# Fitting a minibinder to a sigma factor

An aspartate sits in a short loop between two helices of the target, with glutamates and hydrophobic side chains close by. The target is a sigma-70 family RNA polymerase sigma factor from Mycoplasmatota, possibly just one domain of it.

Target sequence: METLEERNEIIALYEKYGDLLAQSQKQALHLHLIEDLSYSEIGEELAMTRSGAYDAVKKAKLKLKDISKKINNN

Starting 86-residue minibinder: MSEEERRRRREAERLAEEFLELAKELFRKLRELAKKTGDGEKIERMRRLRERLSKLKVQVIKNYVAMLDEIAREIEIVREILRALD

Predicted structure:
């Protein structure tokens, strides 16, 4: 289970940079982060596999962190 | 950090976690009800409630230490909503 601090960090990034994500990644992250869907439930909602949902959420988080790193390091 | 600040943070974390569990239950209930009804008005009301809950959840996660008393009140409100939806 993610700590409150970890969730806080990702939510802050999502609020600042979420619109820069691909639509499927944004949708998957919202369902996972905000609505607490499991990867299987996200797959059902978005018509993708559990693995695809996991990958979309993972890539969404990595993308947000990468965007933040590039902006803050410059 | 003083012992009083540590105690307050622990209490705020406890309340935030309780709220998040109740919010998770409410999100699931609202999705289930929206799928079962063909009434567009009810579907839209449940969507608006999910949107408000999403914004509140974000505020709780960001500000739980500062919001301790408000979180306690929101817990009661979410419990009342869940009871009404049963």
């Amino acid at each position: 289970m993610e700590t409150l601090e970890e969730r806080n960090e990702i939510i802050a990034l999502y609020e600042k940079y979420g619109d820069l994500l691909a639509q499927s990644q944004k949708q998957a992250l919202h369902l996972h982060l905000i609505e607490d869907l499991s990867y299987s439930e996200i797959g059902e909602e978005l018509a993708m596999t559990r693995s695809g949902a996991y990958d979309a959420v993972k890539k969404a988080k990595l993308k947000l962190k990468d965007i933040s790193k590039k902006i803050n390091n410059n | 950090m003083s012992e009083e600040e540590r105690r307050r943070r622990r209490e705020a974390e406890r309340l935030a976690e309780e709220f998040l569990e109740l919010a998770k239950e409410l999100f699931r209930k609202l999705r289930e009800l929206a799928k079962k009804t063909g009434d567009g008005e009810k579907i839209e009301r449940m969507r608006r409630l999910r949107e408000r809950l999403s914004k509140l959840k974000v505020q709780v996660i960001k500000n739980y230490v500062a919001m301790l008393d408000e979180i306690a009140r929101e817990i009661e409100i979410v419990r009342e909503i869940l009871r009404a939806l049963d």

All structures and binding effects described here are predicted by computation, not measured.

The binder starts with two helices against the target. Its Phe27 and Lys57 meet the stretch around that aspartate, target Asp36, while its Val58, Ile61, Lys62 and Tyr64 line the target's first helix. Every substitution is in the binder, and each mutant is compared with the template, the best design so far.

## Glu21Arg and Asp86Gln

What follows from removing two acidic side chains, one in helix 1 and one at the chain's end?

Result: Predicted affinity is essentially unchanged, and the template stays. Neither position touches the target steadily, before or after. Binder Lys62 loses a backbone hydrogen bond with target Asn8, at no evident net cost.

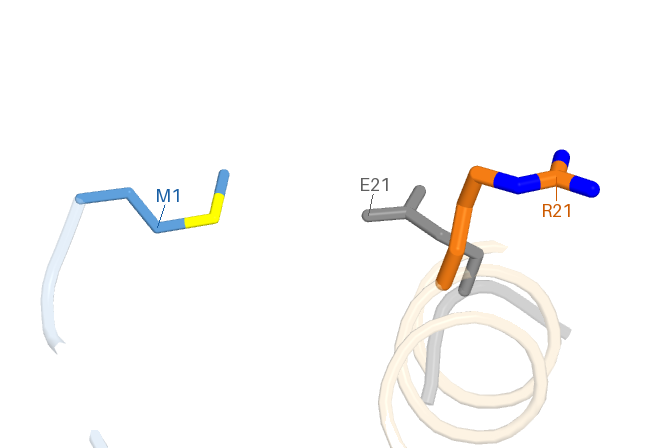
Glu21Arg near target Met1, with the old side chain gray, the new one orange and the target blue. Only one of the repeated predictions is pictured each time, with dashes for its possible hydrogen bonds; the description keeps to bonds found in a majority of the models.

## Phe27Asn, Val58Arg and Ile61Glu

How does the binder fare with three hydrophobic residues made polar?

Result: The calculation disfavors this mutant. In the template, Phe27 rests against target Ile34 and Glu35, while Val58 and Ile61 share target Ile11. The mutant cannot be placed reliably, so lost hydrophobic contact is only a plausible explanation.

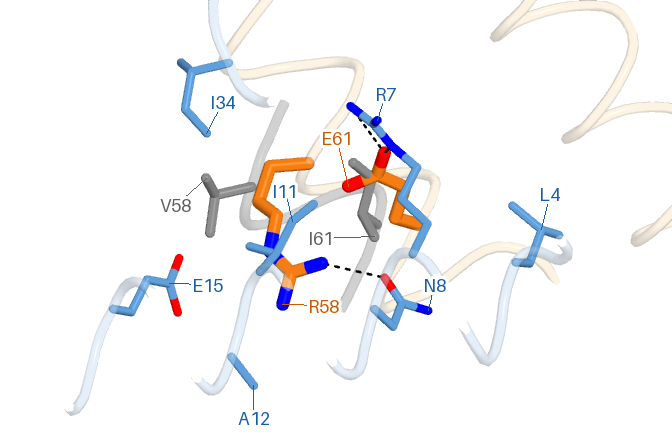
Ile61Glu and Val58Arg beside target Arg7, Asn8, Ile11 and Glu15.

## Ser54Asn and Lys62Tyr

What do an amide and an aromatic ring do in helix 2?

Result: They are predicted to weaken binding. Binder Ser54 only grazes target His30 and Ile34, but Lys62 forms a salt bridge with target Glu15. Tyrosine lacks the charge for that pairing, which may matter, though the mutant's binding geometry is uncertain.

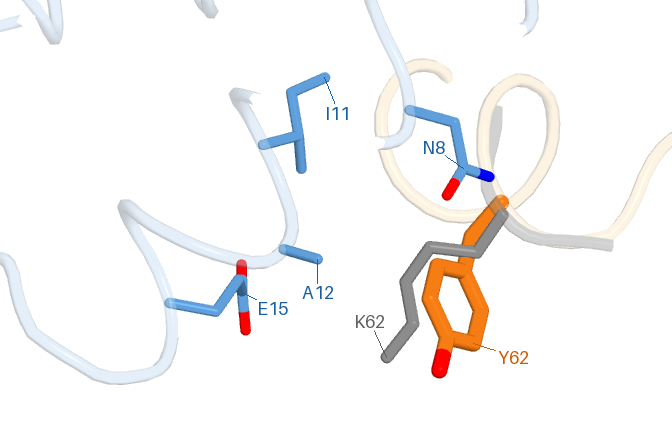
Lys62Tyr with target Asn8, Ile11, Ala12 and Glu15.

## Leu20Arg, Lys24Trp and Phe27Tyr

What happens when three side chains in helix 1 grow?

Result: Predicted affinity is much lower. The template's Leu20 skims target Leu4 and Arg7, Lys24 lies against target Asp36, and Phe27 covers target Ile34. Crowding, or repulsion from target Arg7, could be responsible, but no dependable complex emerges to check either idea.

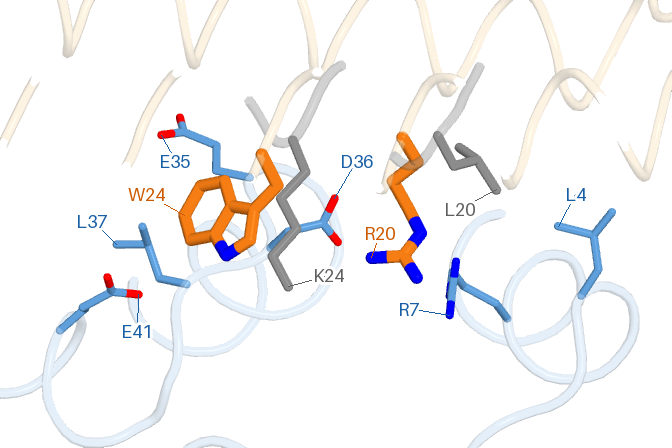
Lys24Trp and Leu20Arg near target Leu4, Arg7 and Asp36.

## Lys57Arg and Ile61Leu

How do two conservative substitutions in helix 2 fare?

Result: The pair is disfavored by the calculation. Binder Lys57 hydrogen-bonds to the backbone of target Leu33 and Ile34 and pairs with target Asp36, while Ile61 nestles among target Arg7, Asn8 and Ile11. Charge and hydrophobicity are preserved, so shape may matter, although the mutant's placement is unresolved.

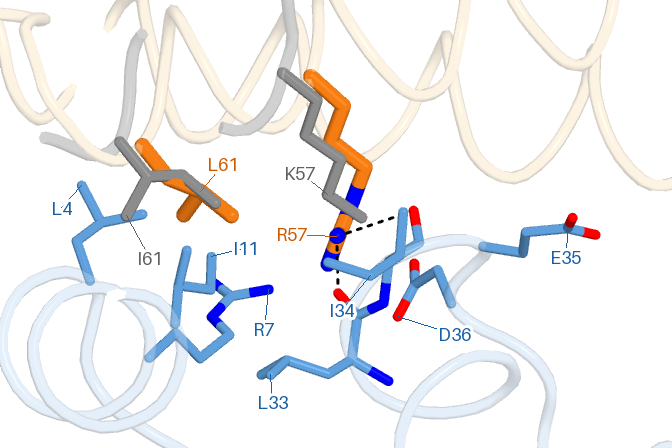
Lys57Arg and Ile61Leu with target Arg7, Ile11, Leu33, Ile34 and Asp36.

## Phe27Lys, Arg28His and Leu82Arg

What comes of placing lysine and histidine side by side in helix 1, with arginine late in helix 2?

Result: Predicted affinity is much higher, and this mutant becomes the template. Where phenylalanine merely leans on target Ile34 and Glu35, Lys27 hydrogen-bonds to the Ile34 backbone and forms a salt bridge with target Asp36. His28 gains a hydrogen bond to target Glu41, whereas Arg28 has no steady partner. Position 82 makes no lasting contact either way.

Elsewhere, binder Glu17 pairs with target Arg7, and binder Arg31 trades its salt bridge with target Glu35 for hydrogen bonds to the backbone of Glu35 and Asp36. Binder Lys35 loses its bridge to target Glu45. The acidic loop and its exposed carbonyls probably suit positively charged donors, but no single substitution can be credited.

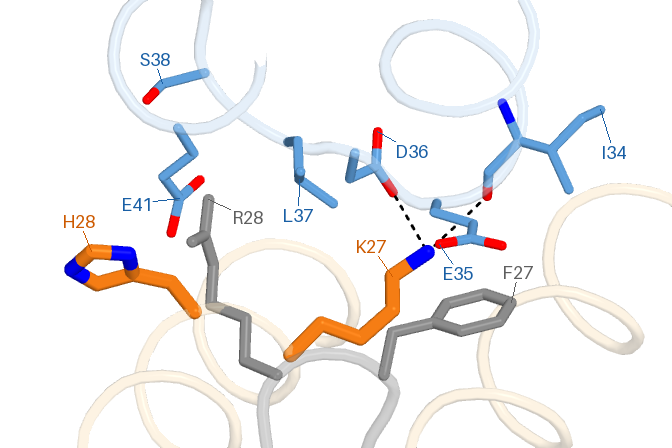
Phe27Lys and Arg28His facing target Ile34, Glu35, Asp36 and Glu41.

## Glu13Tyr, Lys57Arg and Lys62Gln

What if helix 1 gains a ring and two lysines in helix 2 are replaced?

Result: This combination is predicted to weaken binding greatly. Tyr13 makes fuller contact with target Leu4. Arg57 keeps the links to target Leu33 and Asp36 but brings its charge near target Arg7, and Gln62 gives up the salt bridge with target Glu15. Both electrostatic changes may contribute.

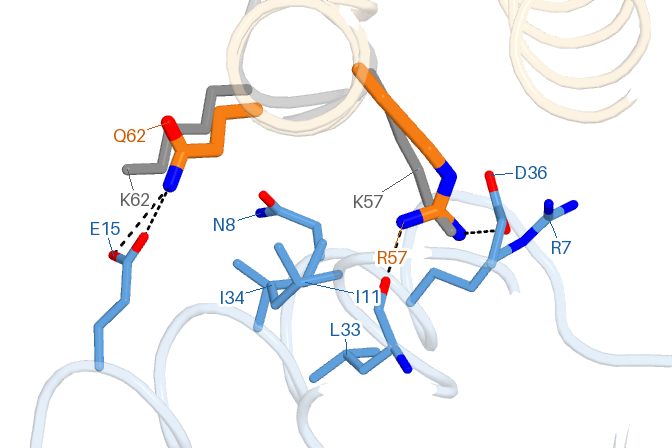
Lys57Arg and Lys62Gln with target Arg7, Glu15, Leu33 and Asp36.

## Leu20Met, Arg31Lys and Ser54Ala

How do three modest changes across both helices add up?

Result: The calculation strongly disfavors them. Met20 reaches target Leu4, and Lys31 still touches target Leu37. However, arginine's hydrogen bonds to the target's Glu35 and Asp36 backbone disappear, as does its bridge to target Glu41. Ala54 drops serine's bond to the target's Ile34 backbone. Keeping the charge seems insufficient when this network goes.

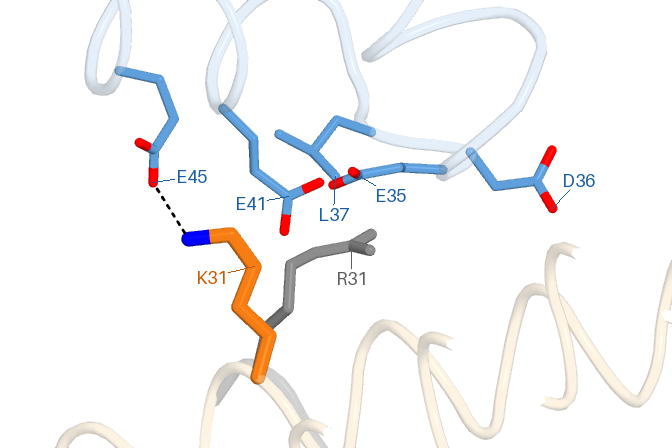
Arg31Lys beside target Glu35, Asp36, Leu37 and Glu41.

## Glu13Ala, Leu20Val and Lys27Gln

What is the effect of shortening three side chains in helix 1?

Result: Predicted affinity falls sharply. Positions 13 and 20 have little contact to lose, but Gln27 lacks lysine's bonds to target Ile34 and Asp36. Binder Arg31 also loses its backbone hydrogen bonds, and binder Glu17 its bridge to target Arg7, suggesting that these contacts depend on one another.

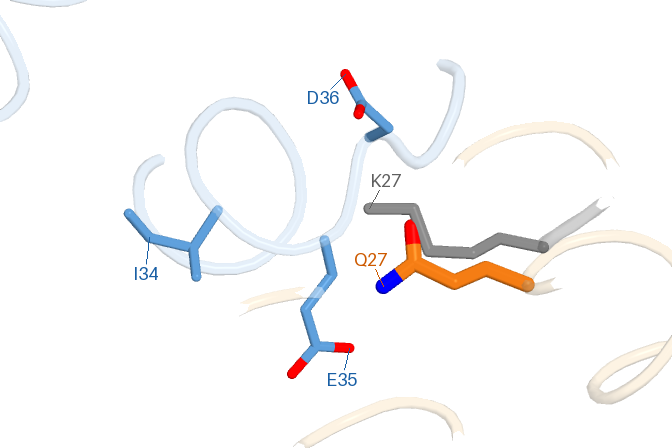
Lys27Gln with target Ile34, Glu35 and Asp36.

## Ser54Trp, Ile61Gln and Lys62Ser

How does helix 2 respond to one bulky and two polar replacements?

Result: The mutant is heavily disfavored by the calculation, and its position on the target is uncertain. It removes the hydroxyl that bonds to target Ile34, the hydrocarbon against target Arg7 and Asn8, and the charge paired with target Glu15. Any of these losses could contribute.

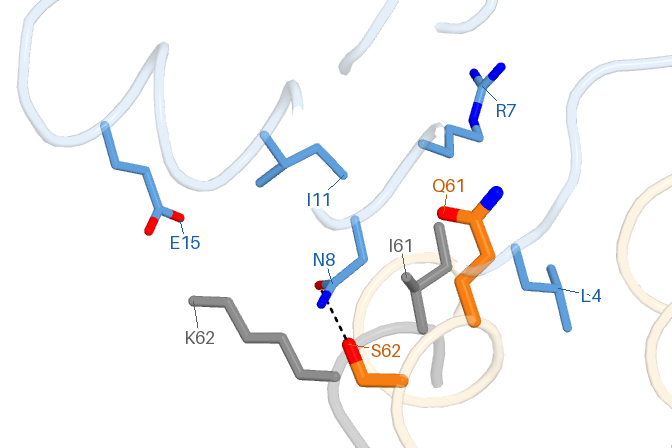
Ile61Gln and Lys62Ser near target Arg7, Asn8, Ile11 and Glu15.

## Arg9Tyr, Lys27Gln and Arg31Gln

What happens when helix 1 carries three fewer positive charges?

Result: Binding is predicted to be far weaker. Binder Arg9 only brushes target Glu5, whereas Lys27 and Arg31 pair with target Asp36 and Glu41. Glutamine can donate hydrogen bonds but cannot form salt bridges, a likely explanation that lacks a trustworthy mutant structure.

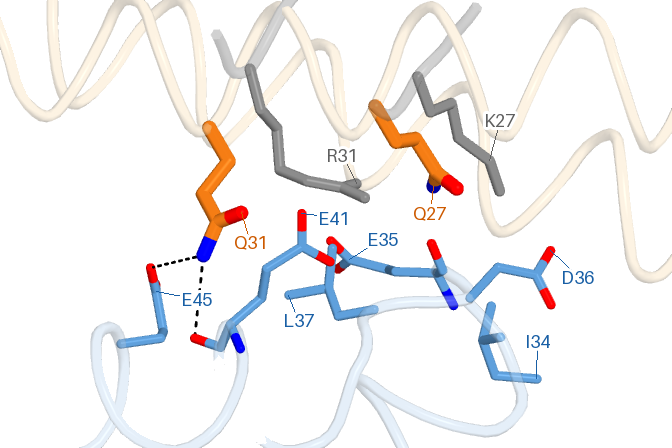
Arg31Gln and Lys27Gln with target Ile34, Asp36, Leu37 and Glu41.

## Arg9His, Glu13Ala and Lys27Ile

What if position 27 turns hydrophobic again, alongside two changes earlier in the helix?

Result: Predicted affinity is far lower, with no reliable bound arrangement. Binder Arg9 and Glu13 are marginal contacts in the template. Isoleucine cannot reproduce lysine's polar bonds to target Ile34 and Asp36, which plausibly contributes.

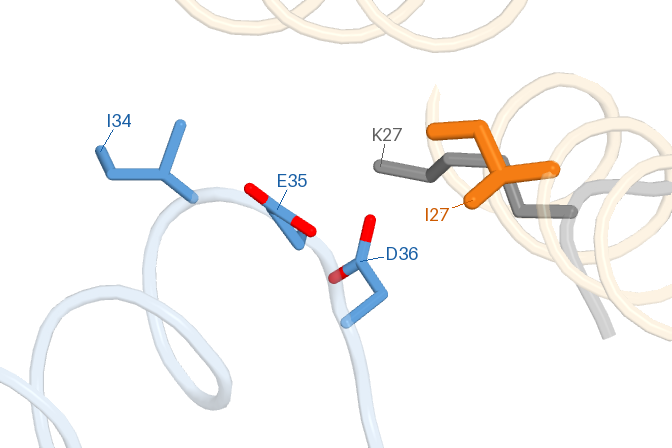
Lys27Ile beside target Ile34, Glu35 and Asp36.

## Lys24Ala and Arg79Lys

What follows from trimming a lysine in helix 1 and exchanging basic residues in helix 2?

Result: The pair is predicted to strengthen binding and is carried forward in the new template. Ala24 touches target Asp36 as lysine does, and position 79 has no steady contact. Binder Glu13 and Ile61 gain contact with target Leu4 and Ile11 respectively, while binder Val58, Val65 and Leu68 lose contacts. The helices may settle differently, but the contacts do not clearly explain the gain.

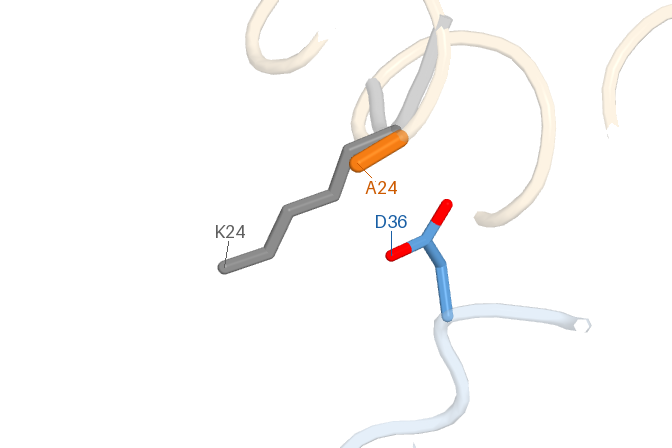
Lys24Ala next to target Asp36.

## Glu13Asp, Arg31Asn and Tyr64Arg

How do two shorter residues in helix 1 combine with a new charge in helix 2?

Result: Predicted affinity is lower. Asp13 and Arg64 both stay against target Leu4, and Arg64 adds a salt bridge with target Glu5. Asn31 hydrogen-bonds to target Glu41 but no longer reaches the target backbone or Leu37, a loss that may outweigh the new bridge.

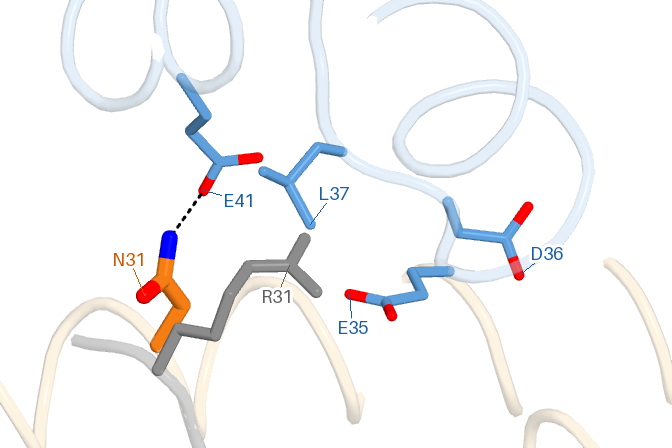
Arg31Asn with target Glu35, Asp36, Leu37 and Glu41.

## Leu20Phe, His28Val and Ile61Val

What do a phenylalanine and two valines bring to the helices?

Result: They are predicted to weaken binding substantially. Phe20 meets target Leu4, but Val28 loses the hydrogen bond to target Glu41, and the shorter Val61 lets go of target Arg7. These losses may dominate, even though binder Ser54 gains a hydrogen bond to target Glu35.

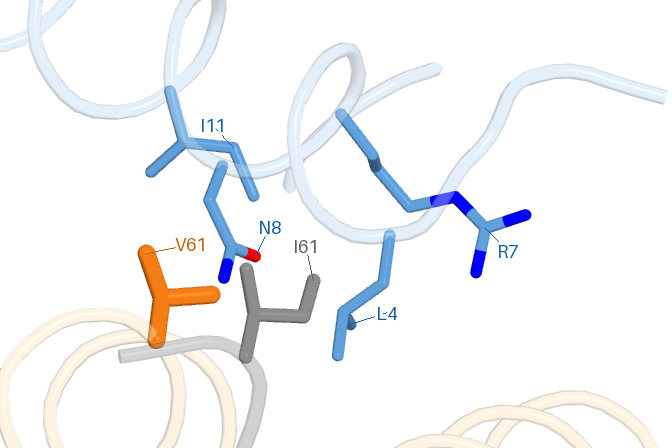
Ile61Val among target Leu4, Arg7, Asn8 and Ile11.

## Ser54Gly and Lys57Met

What happens without a hydroxyl and an amine one turn apart in helix 2?

Result: The calculation strongly disfavors the mutant. Gly54 loses the hydrogen bond to the target's Ile34 backbone. Met57 lies against that isoleucine but forfeits the bonds to target Leu33 and Asp36. Hydrophobic contact, even with new salt bridges from binder Arg31 and Arg50, apparently does not compensate.

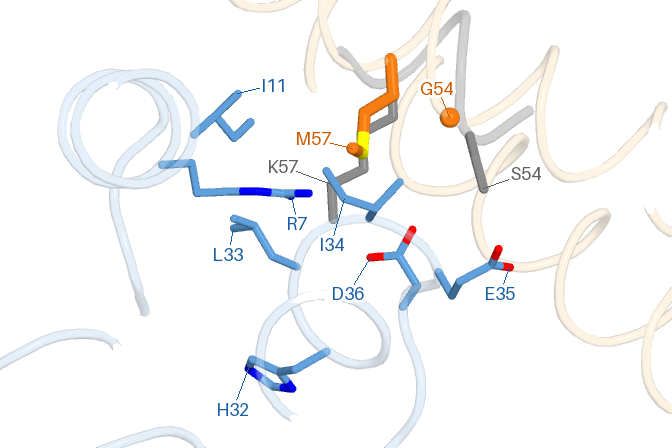
Lys57Met and Ser54Gly with target Leu33, Ile34, Glu35 and Asp36.

## Ala24Lys, Lys42Leu and Tyr64Pro

What if lysine returns to position 24 while leucine and proline enter helix 2?

Result: Predicted affinity drops. Lys24 still touches target Asp36, and position 42 has no steady partner. Pro64 retains little of tyrosine's contact with target Leu4 and may distort the helix. The restored lysine could also contribute, but its effect is not isolated.

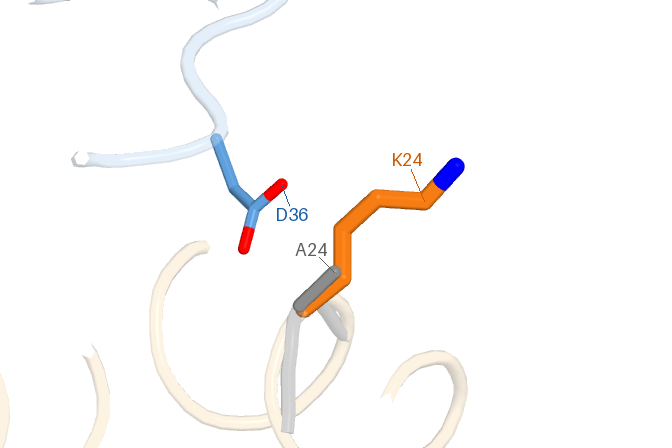
Ala24Lys beside target Asp36.

## Glu32Ile, Val58Met and Ile61Leu

How does the binder fare with one acid removed and two hydrophobic residues reshaped?

Result: This mutant is predicted to bind more weakly. Ile32 removes a like-charge encounter with target Glu41, and Met58 reaches target Ile11 and Ile34. Leu61, however, trades isoleucine's snug fit for a backbone hydrogen bond with target Asn8, and binder Ser54 and Lys57 lose some packing. Both mutants containing Leu61 are disfavored, hinting that shape matters here.

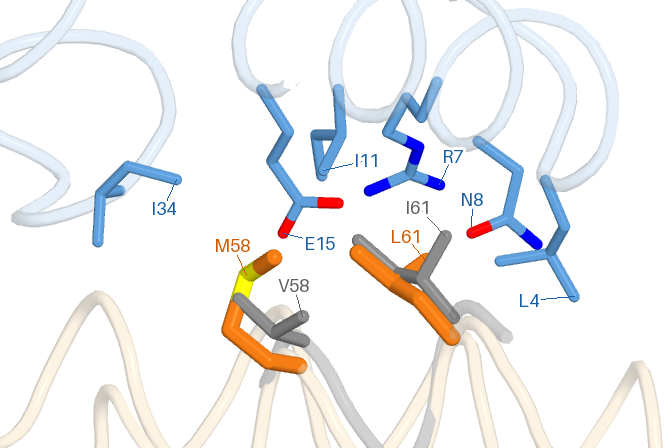
Ile61Leu and Val58Met near target Arg7, Asn8, Ile11 and Ile34.

## What the target wants from a binder

The best design combines Lys24Ala, Phe27Lys, Arg28His, Arg79Lys and Leu82Arg. Its predicted affinity is much higher than the starting design's, and its interface is modelled with confidence.

Final sequence: MSEEERRRRREAERLAEEFLELAAELKHKLRELAKKTGDGEKIERMRRLRERLSKLKVQVIKNYVAMLDEIAREIEIVKEIRRALD

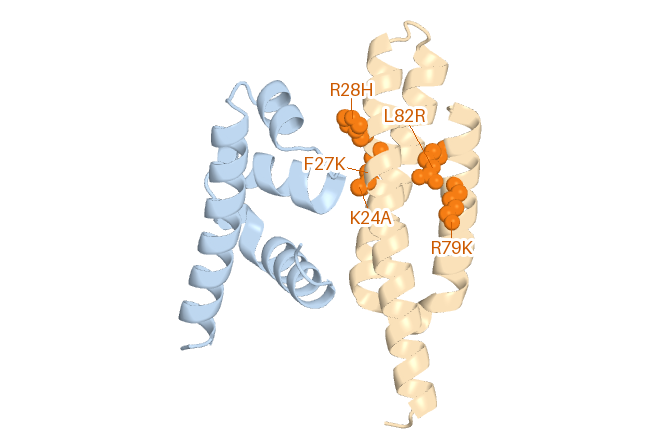
The final complex, with the target pale blue, the binder pale orange and side chains that differ from the start as orange spheres.

The predictions favor hydrogen-bond donors, several positively charged, around the target's acidic loop. Binder Lys27 and Lys57 each pair with target Asp36 while bonding to nearby backbone. Binder Arg31 spans the target backbone and Glu41, His28 also engages that glutamate, and the small hydroxyl of Ser54 reaches the target's Ile34 backbone. Alanine suffices at binder position 24.

Along the target's first helix, the favored design places Ile61 against target Arg7, Asn8 and Ile11, and Tyr64 against target Leu4. Salt bridges from binder Glu17 to target Arg7 and from binder Lys62 to target Glu15 flank this packing.

The predictions argue against neutral residues at binder positions 27, 57 and 62, shorter side chains at 31, removal of the hydroxyl at 54, and proline at 64. Even conservative replacements at 31, 57 and 61 appear only in disfavored mutants. Because every mutant carries several substitutions, these preferences remain inferences from recurring patterns.